# Substitutions in a minibinder against a Fur family regulator

The target, a bacterial Fur family transcriptional regulator: MMTTLDDARRCLRDAGLRVTASRVAVYRLLCDAQRPLSHQDTVDALTDQPWNRSTLYRNLIDLADSGLANRTVIGGVARFELVGRDNSCTDHPHFVCTLCGEVTHLDGVLVRVEGHPVPLAVASGTFEAQLRGECDRCAALVSQN

The starting minibinder, 88 residues long: QDIKRISPVWEDDDRGRNVYITVIKKDGYFVKKEIIAEQGGRRWPVDAPLEKIDAEKYSLRAIEDMIMYELFKLNNYLNAKDDAGLLQ

Predicted starting complex, target first:
């Protein structure tokens, strides 16, 4: 079920954030998203609204600072997703396309580090992994040229 | 794309302030050219560092996002000065 307007307002108030139309819109956009969104993704999704790029950026950062969203920098680009959208039991790696910048959430993928010595966090699996490469679409386009 | 200059802007509608960071491409890096704040009909340079950004390592999208984050931090600094009555 998509988040209602009143539900979004309540969540924002409970997190200590002022309830504004732009913040509600950004919050709901993240609720509906199938993947973490960048600032530019947010701008593109809300082009029919009167809010400038800076307003949308501030809303994303405020959501992250309040604990409602995770901010993750992948390939130099910050991406935002609501807390509790991913698998509650595990951290999942992200795949970042080095050409187009698209981020894929790798649900159910396990990253194992082989070799030694490694930091204890790596040995115990308490690390965050980001994989970078050319996505299938970009790789196909490069091959055809 | 052969983009040599970009000028991302932060627009703070609540304060009527715009902050610009202009970077130019030199020797494979985007380096700071100037930072300008505009508020209340006045325009002034902001003296703040900006680390050069490897234009060969990062996409243009990533570079613009890095600069947006610097603008966010800088605008917060200017807001704090404004609240304290210290903004020129």
């Amino acid at each position: 079920m998509m988040t209602t307007l009143d539900d979004a307002r309540r969540c924002l108030r409970d997190a200590g954030l002022r309830v504004t139309a732009s913040r509600v819109a950004v919050y709901r956009l993240l609720c509906d998203a199938q993947r973490p969104l960048s600032h530019q993704d947010t701008v593109d999704a809300l082009t029919d609204q009167p809010w400038n790029r800076s307003t949308l950026y501030r809303n994303l950062i405020d959501l992250a600072d309040s604990g409602l969203a995770n901010r993750t920098v992948i390939g130099g680009v910050a991406r935002f997703e609501l807390v509790g959208r991913d698998n509650s039991c595990t951290d999942h790696p992200h795949f970042v396309c080095t050409l187009c910048g698209e981020v894929t959430h790798l649900d159910g993928v396990l990253v194992r580090v082989e070799g030694h010595p490694v930091p204890l966090a790596v040995a115990s699996g308490t690390f965050e992994a980001q994989l970078r490469g050319e996505c299938d679409r970009c790789a196909a386009l490069v091959s055809q040229n | 794309q052969d983009i040599k200059r970009i000028s991302p802007v932060w627009e703070d509608d609540d304060r009527g302030r715009n902050v610009y960071i202009t970077v130019i491409k030199k020797d494979g890096y985007f380096v700071k050219k100037e930072i300008i704040a505009e508020q209340g009909g006045r325009r002034w340079p902001v003296d703040a560092p900006l680390e050069k950004i490897d234009a060969e390592k990062y996409s243009l999208r990533a570079i613009e996002d890095m600069i947006m984050y610097e603008l966010f931090k800088l605008n917060n600094y200017l807001n704090a000065k404004d609240d304290a009555g210290l903004l020129q």

The site on the target combines a helical surface (His39, Ser54, Tyr57, Arg58 and Ile61) with a loop and strand running from Gly75 to Ala78. The binder's first strand presents Trp10 to the helical surface, while its first helix reaches across both parts with residues from Arg61 to Phe72.

All structures and effects on binding here are computed, not measured. Each design is built on, and compared with, the best so far, called the reference. Substitutions always refer to the binder.

## p.Asp12Trp and p.Arg61Ile

This pair is predicted to weaken binding severely. Binder Asp12 only grazes target Arg58, but binder Arg61 hydrogen-bonds to target Ser38 and forms a salt bridge with Asp41, neither of which isoleucine can do. The new complex cannot be modelled reliably, and neither substitution can be blamed alone.

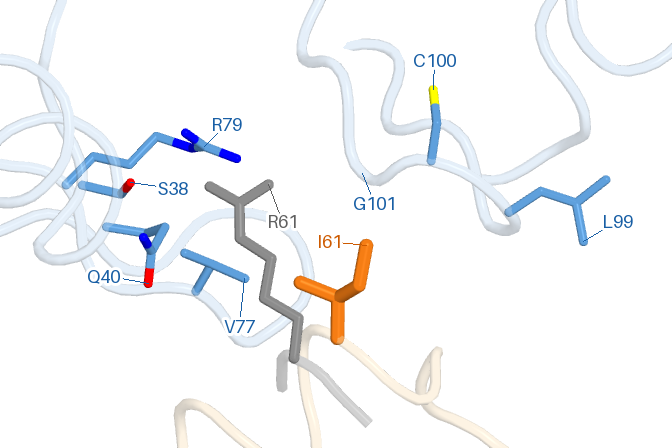
p.Arg61Ile near target Ser38, Val77 and Arg79, with the old side chain gray, the new one orange and target residues blue. The close-ups each come from a single predicted structure, whose polar contacts are dashed; the text goes by what most predictions agree on, which may be fewer bonds.

## p.Trp10Phe

Phenylalanine here is computed to be strongly unfavorable. Tryptophan lies against target Ser54, Tyr57 and Arg58, whereas its replacement reaches only Ser54. The smaller ring probably cannot span this surface.

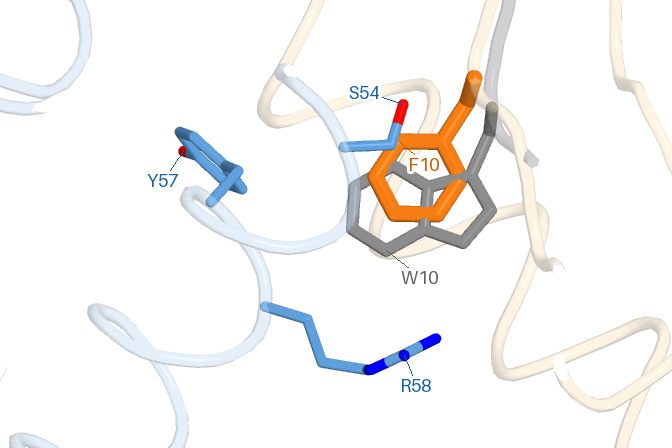
p.Trp10Phe beside target Ser54, Tyr57 and Arg58.

## p.Glu11Gln and p.Phe72Leu

Together these are predicted to improve binding, and both enter the reference. Binder Gln11 loses glutamate's hydrogen bond to target Asn52 but still rests against it and keeps a backbone hydrogen bond to Ser54. Binder Leu72 retains phenylalanine's hydrophobic contacts with target Tyr57 and Ile61, though not the contact with Arg58. These losses do not explain the gain, which belongs to the pair.

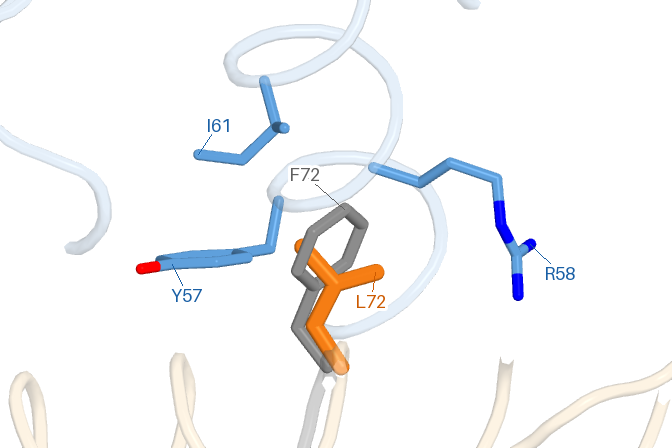
p.Phe72Leu beside target Tyr57, Arg58 and Ile61.

## p.Asp65Tyr

This substitution is expected to reduce affinity sharply. Binder Asp65 sits against target Val77 and hydrogen-bonds to the backbone of Ala78. A short carboxylate suits a backbone amide, and tyrosine is probably too long to take its place, although there is no dependable structure to inspect.

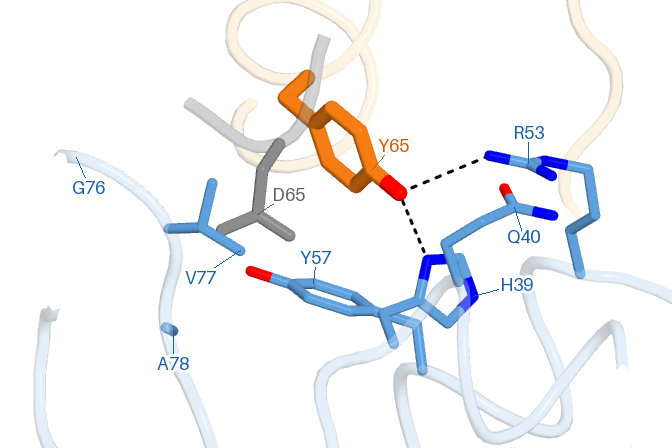
p.Asp65Tyr among target His39, Val77 and Ala78.

## p.Met68Ile

Isoleucine is predicted to impair binding. Methionine touches both target His39 and Tyr57; the shorter, branched side chain keeps only Tyr57, suggesting that reach matters. Elsewhere, binder Tyr58 loses contact with target Gly75, and a new hydrogen bond from binder Asn76 to target Arg58 apparently does not compensate.

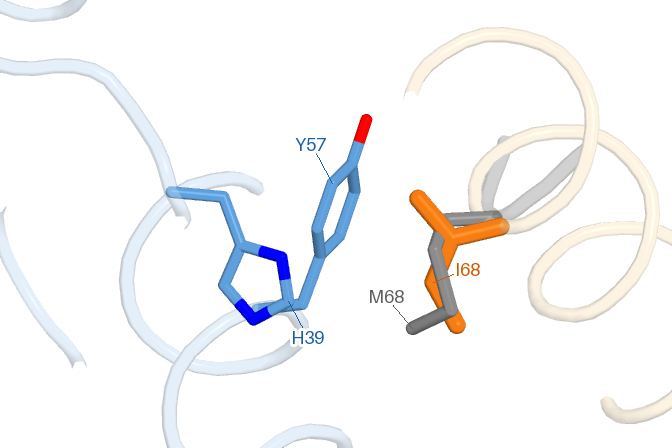
p.Met68Ile near target His39 and Tyr57, with the old binder overlaid on the new pose.

## p.Ala62Gln and p.Leu72Arg

The combination is computed to be highly unfavorable, leaving the binder's placement uncertain. Binder Ala62 fits against target Gly76, where glutamine may lack room. Arginine at position 72 would bring a charge to the hydrophobic patch of target Tyr57 and Ile61, near positive Arg58. Either or both could be responsible.

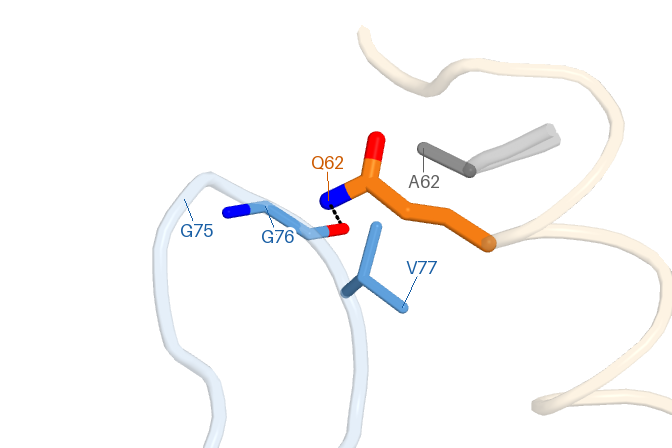
p.Ala62Gln beside target Gly75, Gly76 and Val77.

## p.Asp14Glu

Predicted binding is essentially unchanged, so the reference keeps aspartate. Binder Asp14 has no persistent partner here, while the longer glutamate forms a salt bridge with target Arg18. Binder Asn76 also gains a hydrogen bond to target Arg58. A salt bridge from a loop may barely repay the cost of shedding water and losing flexibility.

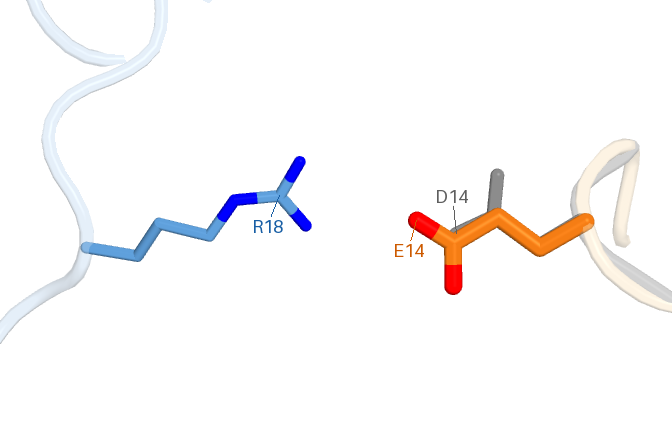
p.Asp14Glu near target Arg18, with the old binder overlaid on the new pose.

## p.Asn75Asp

Aspartate is predicted to strengthen binding and is carried forward. Binder Asn75 merely brushes target Arg58; the similarly sized but charged Asp75 forms a salt bridge with it. Binder Asn76 hydrogen-bonds to the same arginine, but that bond has already appeared without a net benefit, making the salt bridge the likelier cause.

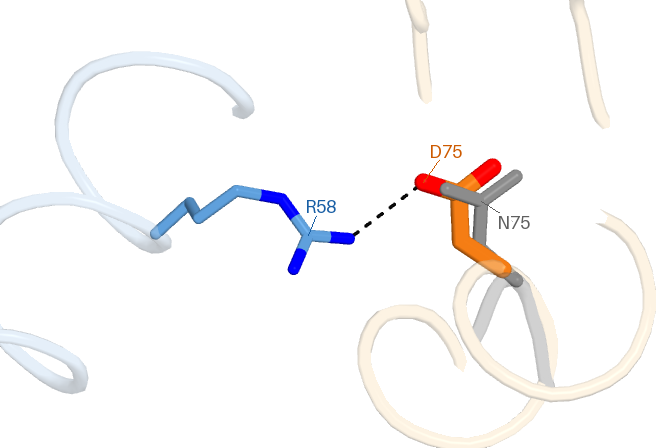
p.Asn75Asp beside target Arg58.

## p.Glu64Tyr

This design is expected to reduce affinity greatly. Binder Glu64 has no lasting target contact, and tyrosine only skims target Arg53. Meanwhile, binder Tyr69 trades its contact with target Tyr57 for Arg71. The harm may be indirect, since the local contacts do not account for it.

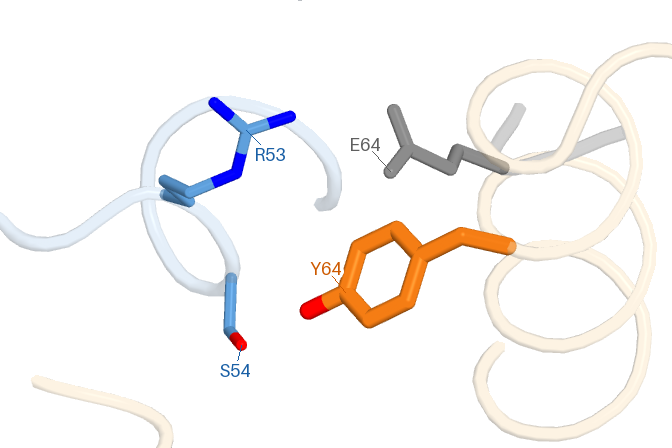
p.Glu64Tyr near target Arg53 and Ser54.

## p.Tyr69Phe

Removing the hydroxyl is computed to be about neutral, and tyrosine stays. Both rings lie against target Tyr57 and Ile61, so the aromatic ring appears to do the work.

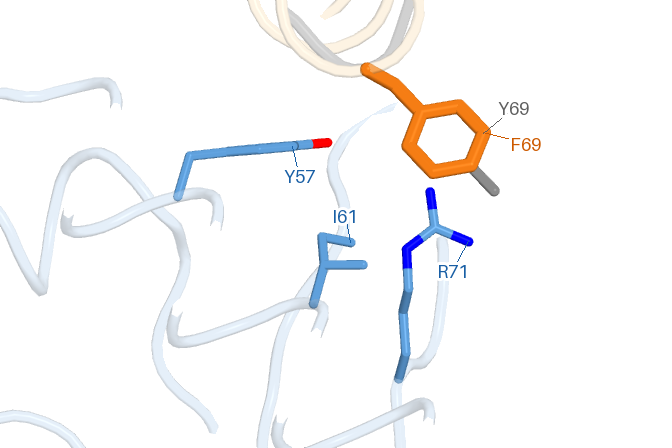
p.Tyr69Phe among target Tyr57, Ile61 and Arg71.

## p.Asp65Tyr and p.Asn79Glu

These substitutions are predicted to impair binding severely, and yield no trustworthy complex. Binder Asn79 is in marginal contact with target Arg58, which glutamate could in principle attract. However, the aspartate that bonds to the target's Ala78 backbone is gone. Since p.Asp65Tyr is damaging by itself, this design says little about position 79.

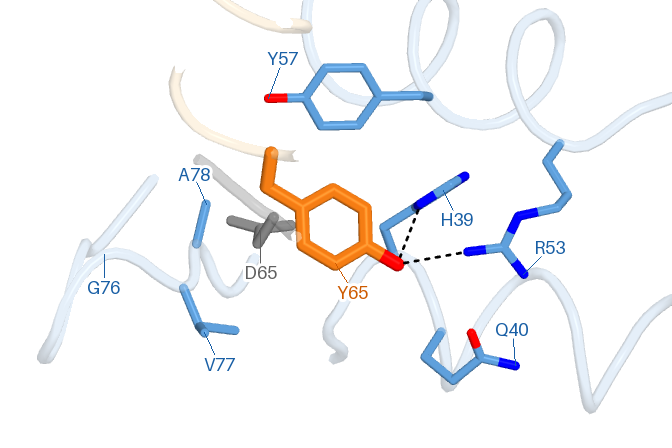
p.Asp65Tyr near target His39, Tyr57 and Ala78.

## p.Arg61Glu

Reversing this charge is expected to enhance affinity, and Glu61 joins the reference. By this stage, binder Arg61 lacks its original polar bonds and rests against target Val77, close to the like charge of Arg79. Glutamate keeps the Val77 contact and hydrogen-bonds to target Ser38. That bond and the relief of repulsion plausibly both contribute.

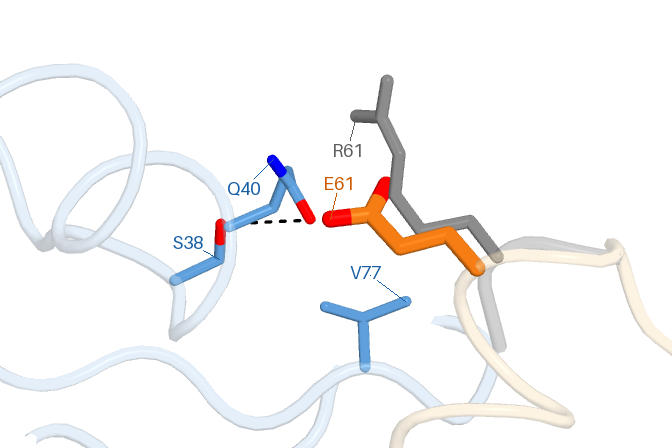
p.Arg61Glu beside target Ser38, Gln40 and Val77.

## p.Asp65Tyr on the Glu61 reference

In this setting, tyrosine is again computed to be strongly unfavorable. It exchanges the bond to the target's Ala78 backbone for a hydrogen bond to His39 and packing against His39 and Tyr57. The binder shifts: its Gln11 gains a hydrogen bond to target Asn52, but its Glu61 leaves target Ser38 and Val77, and its Tyr69 leaves target Tyr57. The new contacts seem to come at the expense of the wider fit.

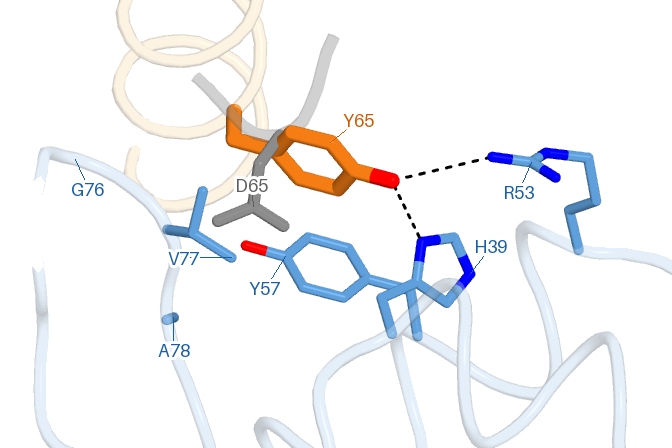
p.Asp65Tyr among target His39, Tyr57, Val77 and Ala78.

## p.Trp10Phe and p.Glu64Tyr

Combining these is predicted to weaken binding greatly, as each does separately. Binder Phe10 keeps target Ser54 and Arg58 but misses Tyr57. Position 64, previously unengaged, now meets target His39, which binder Met68 loses. Binder Gln11 and Asp13 also lose their hydrogen bonds to target Ser54 and Asn52, and new contacts from binder Asp12, Asp65 and Tyr69 apparently cannot make up the difference.

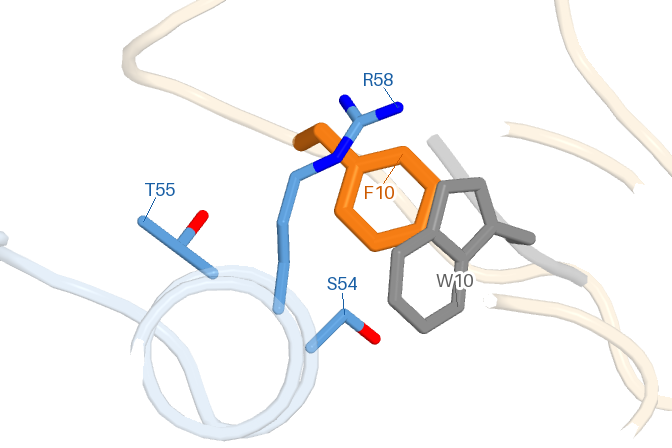
p.Trp10Phe near target Ser54, Thr55 and Arg58, with the old binder overlaid on the new pose.

## p.Trp10Phe on the Glu61 reference

Alone, the substitution is still expected to reduce affinity sharply. The ring leaves target Ser54 and Tyr57 for Thr55 and Asn59, keeping Arg58. As the binder shifts, its Gln11 moves its backbone bond from target Ser54 to Thr55, and its Asp13 and Glu61 lose their hydrogen bonds. Tryptophan probably helps hold the strand in position.

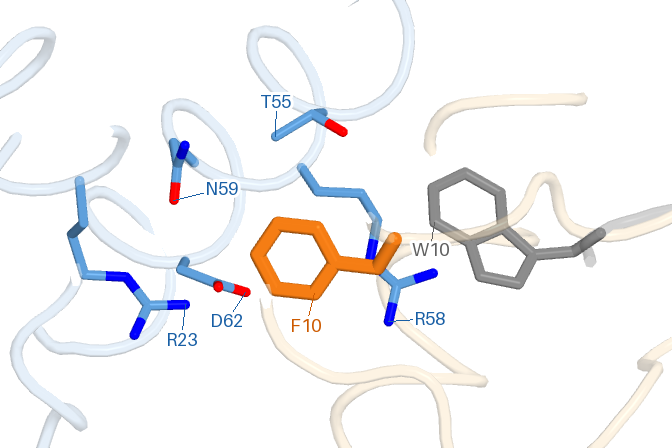
p.Trp10Phe near target Thr55, Arg58 and Asn59, with the old binder overlaid on the new pose.

## p.Asp14Ala

Alanine leaves predicted affinity about where it is and is not adopted. In the current reference, binder Asp14 does form a salt bridge with target Arg18, whereas alanine makes no consistent contact. As with p.Asp14Glu, this pairing appears to matter little.

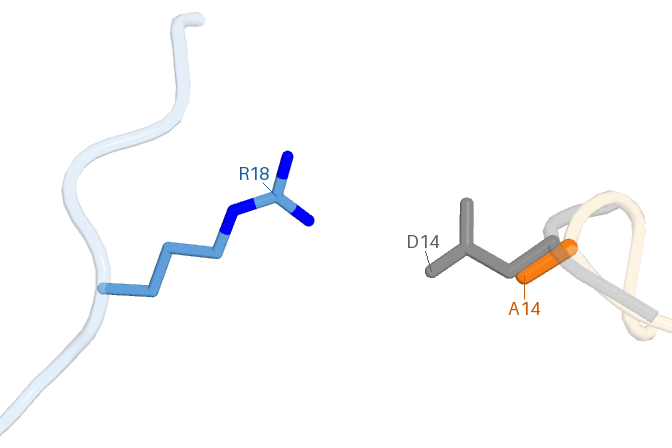
p.Asp14Ala near target Arg18.

## The resulting design

The best design carries p.Glu11Gln, p.Arg61Glu, p.Phe72Leu and p.Asn75Asp. Together they are predicted to strengthen binding greatly over the start, with a confidently modelled interface.

Its sequence: QDIKRISPVWQDDDRGRNVYITVIKKDGYFVKKEIIAEQGGRRWPVDAPLEKIDAEKYSLEAIEDMIMYELLKLDNYLNAKDDAGLLQ

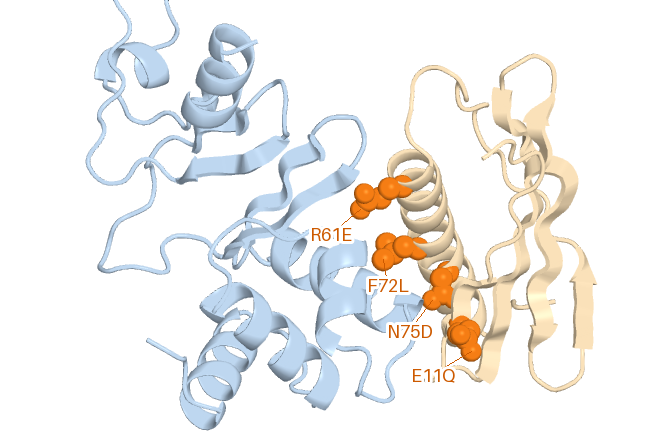
The final complex, with the target pale blue, the binder pale orange and side chains that differ from the start as orange spheres.

## What this target wants from a binder

The predictions favor hydrophobic coverage around target Tyr57. On the binder, that means tryptophan at 10, long and flexible methionine at 68, an aromatic ring at 69, and a nonpolar residue at 72, where leucine is favored as a pair with Gln11.

Around this core, they favor acidic binder residues with specific target partners: Glu61 with Ser38, Asp65 with the Ala78 backbone, and Asp75 with Arg58. Binder position 14 is tolerant, accepting aspartate, glutamate or alanine.

They disfavor phenylalanine at 10, isoleucine at 68 and tyrosine at 64 or 65. Tryptophan at 12, isoleucine at 61, glutamine at 62 and arginine at 72 are also suspect, though each appears only alongside another substitution.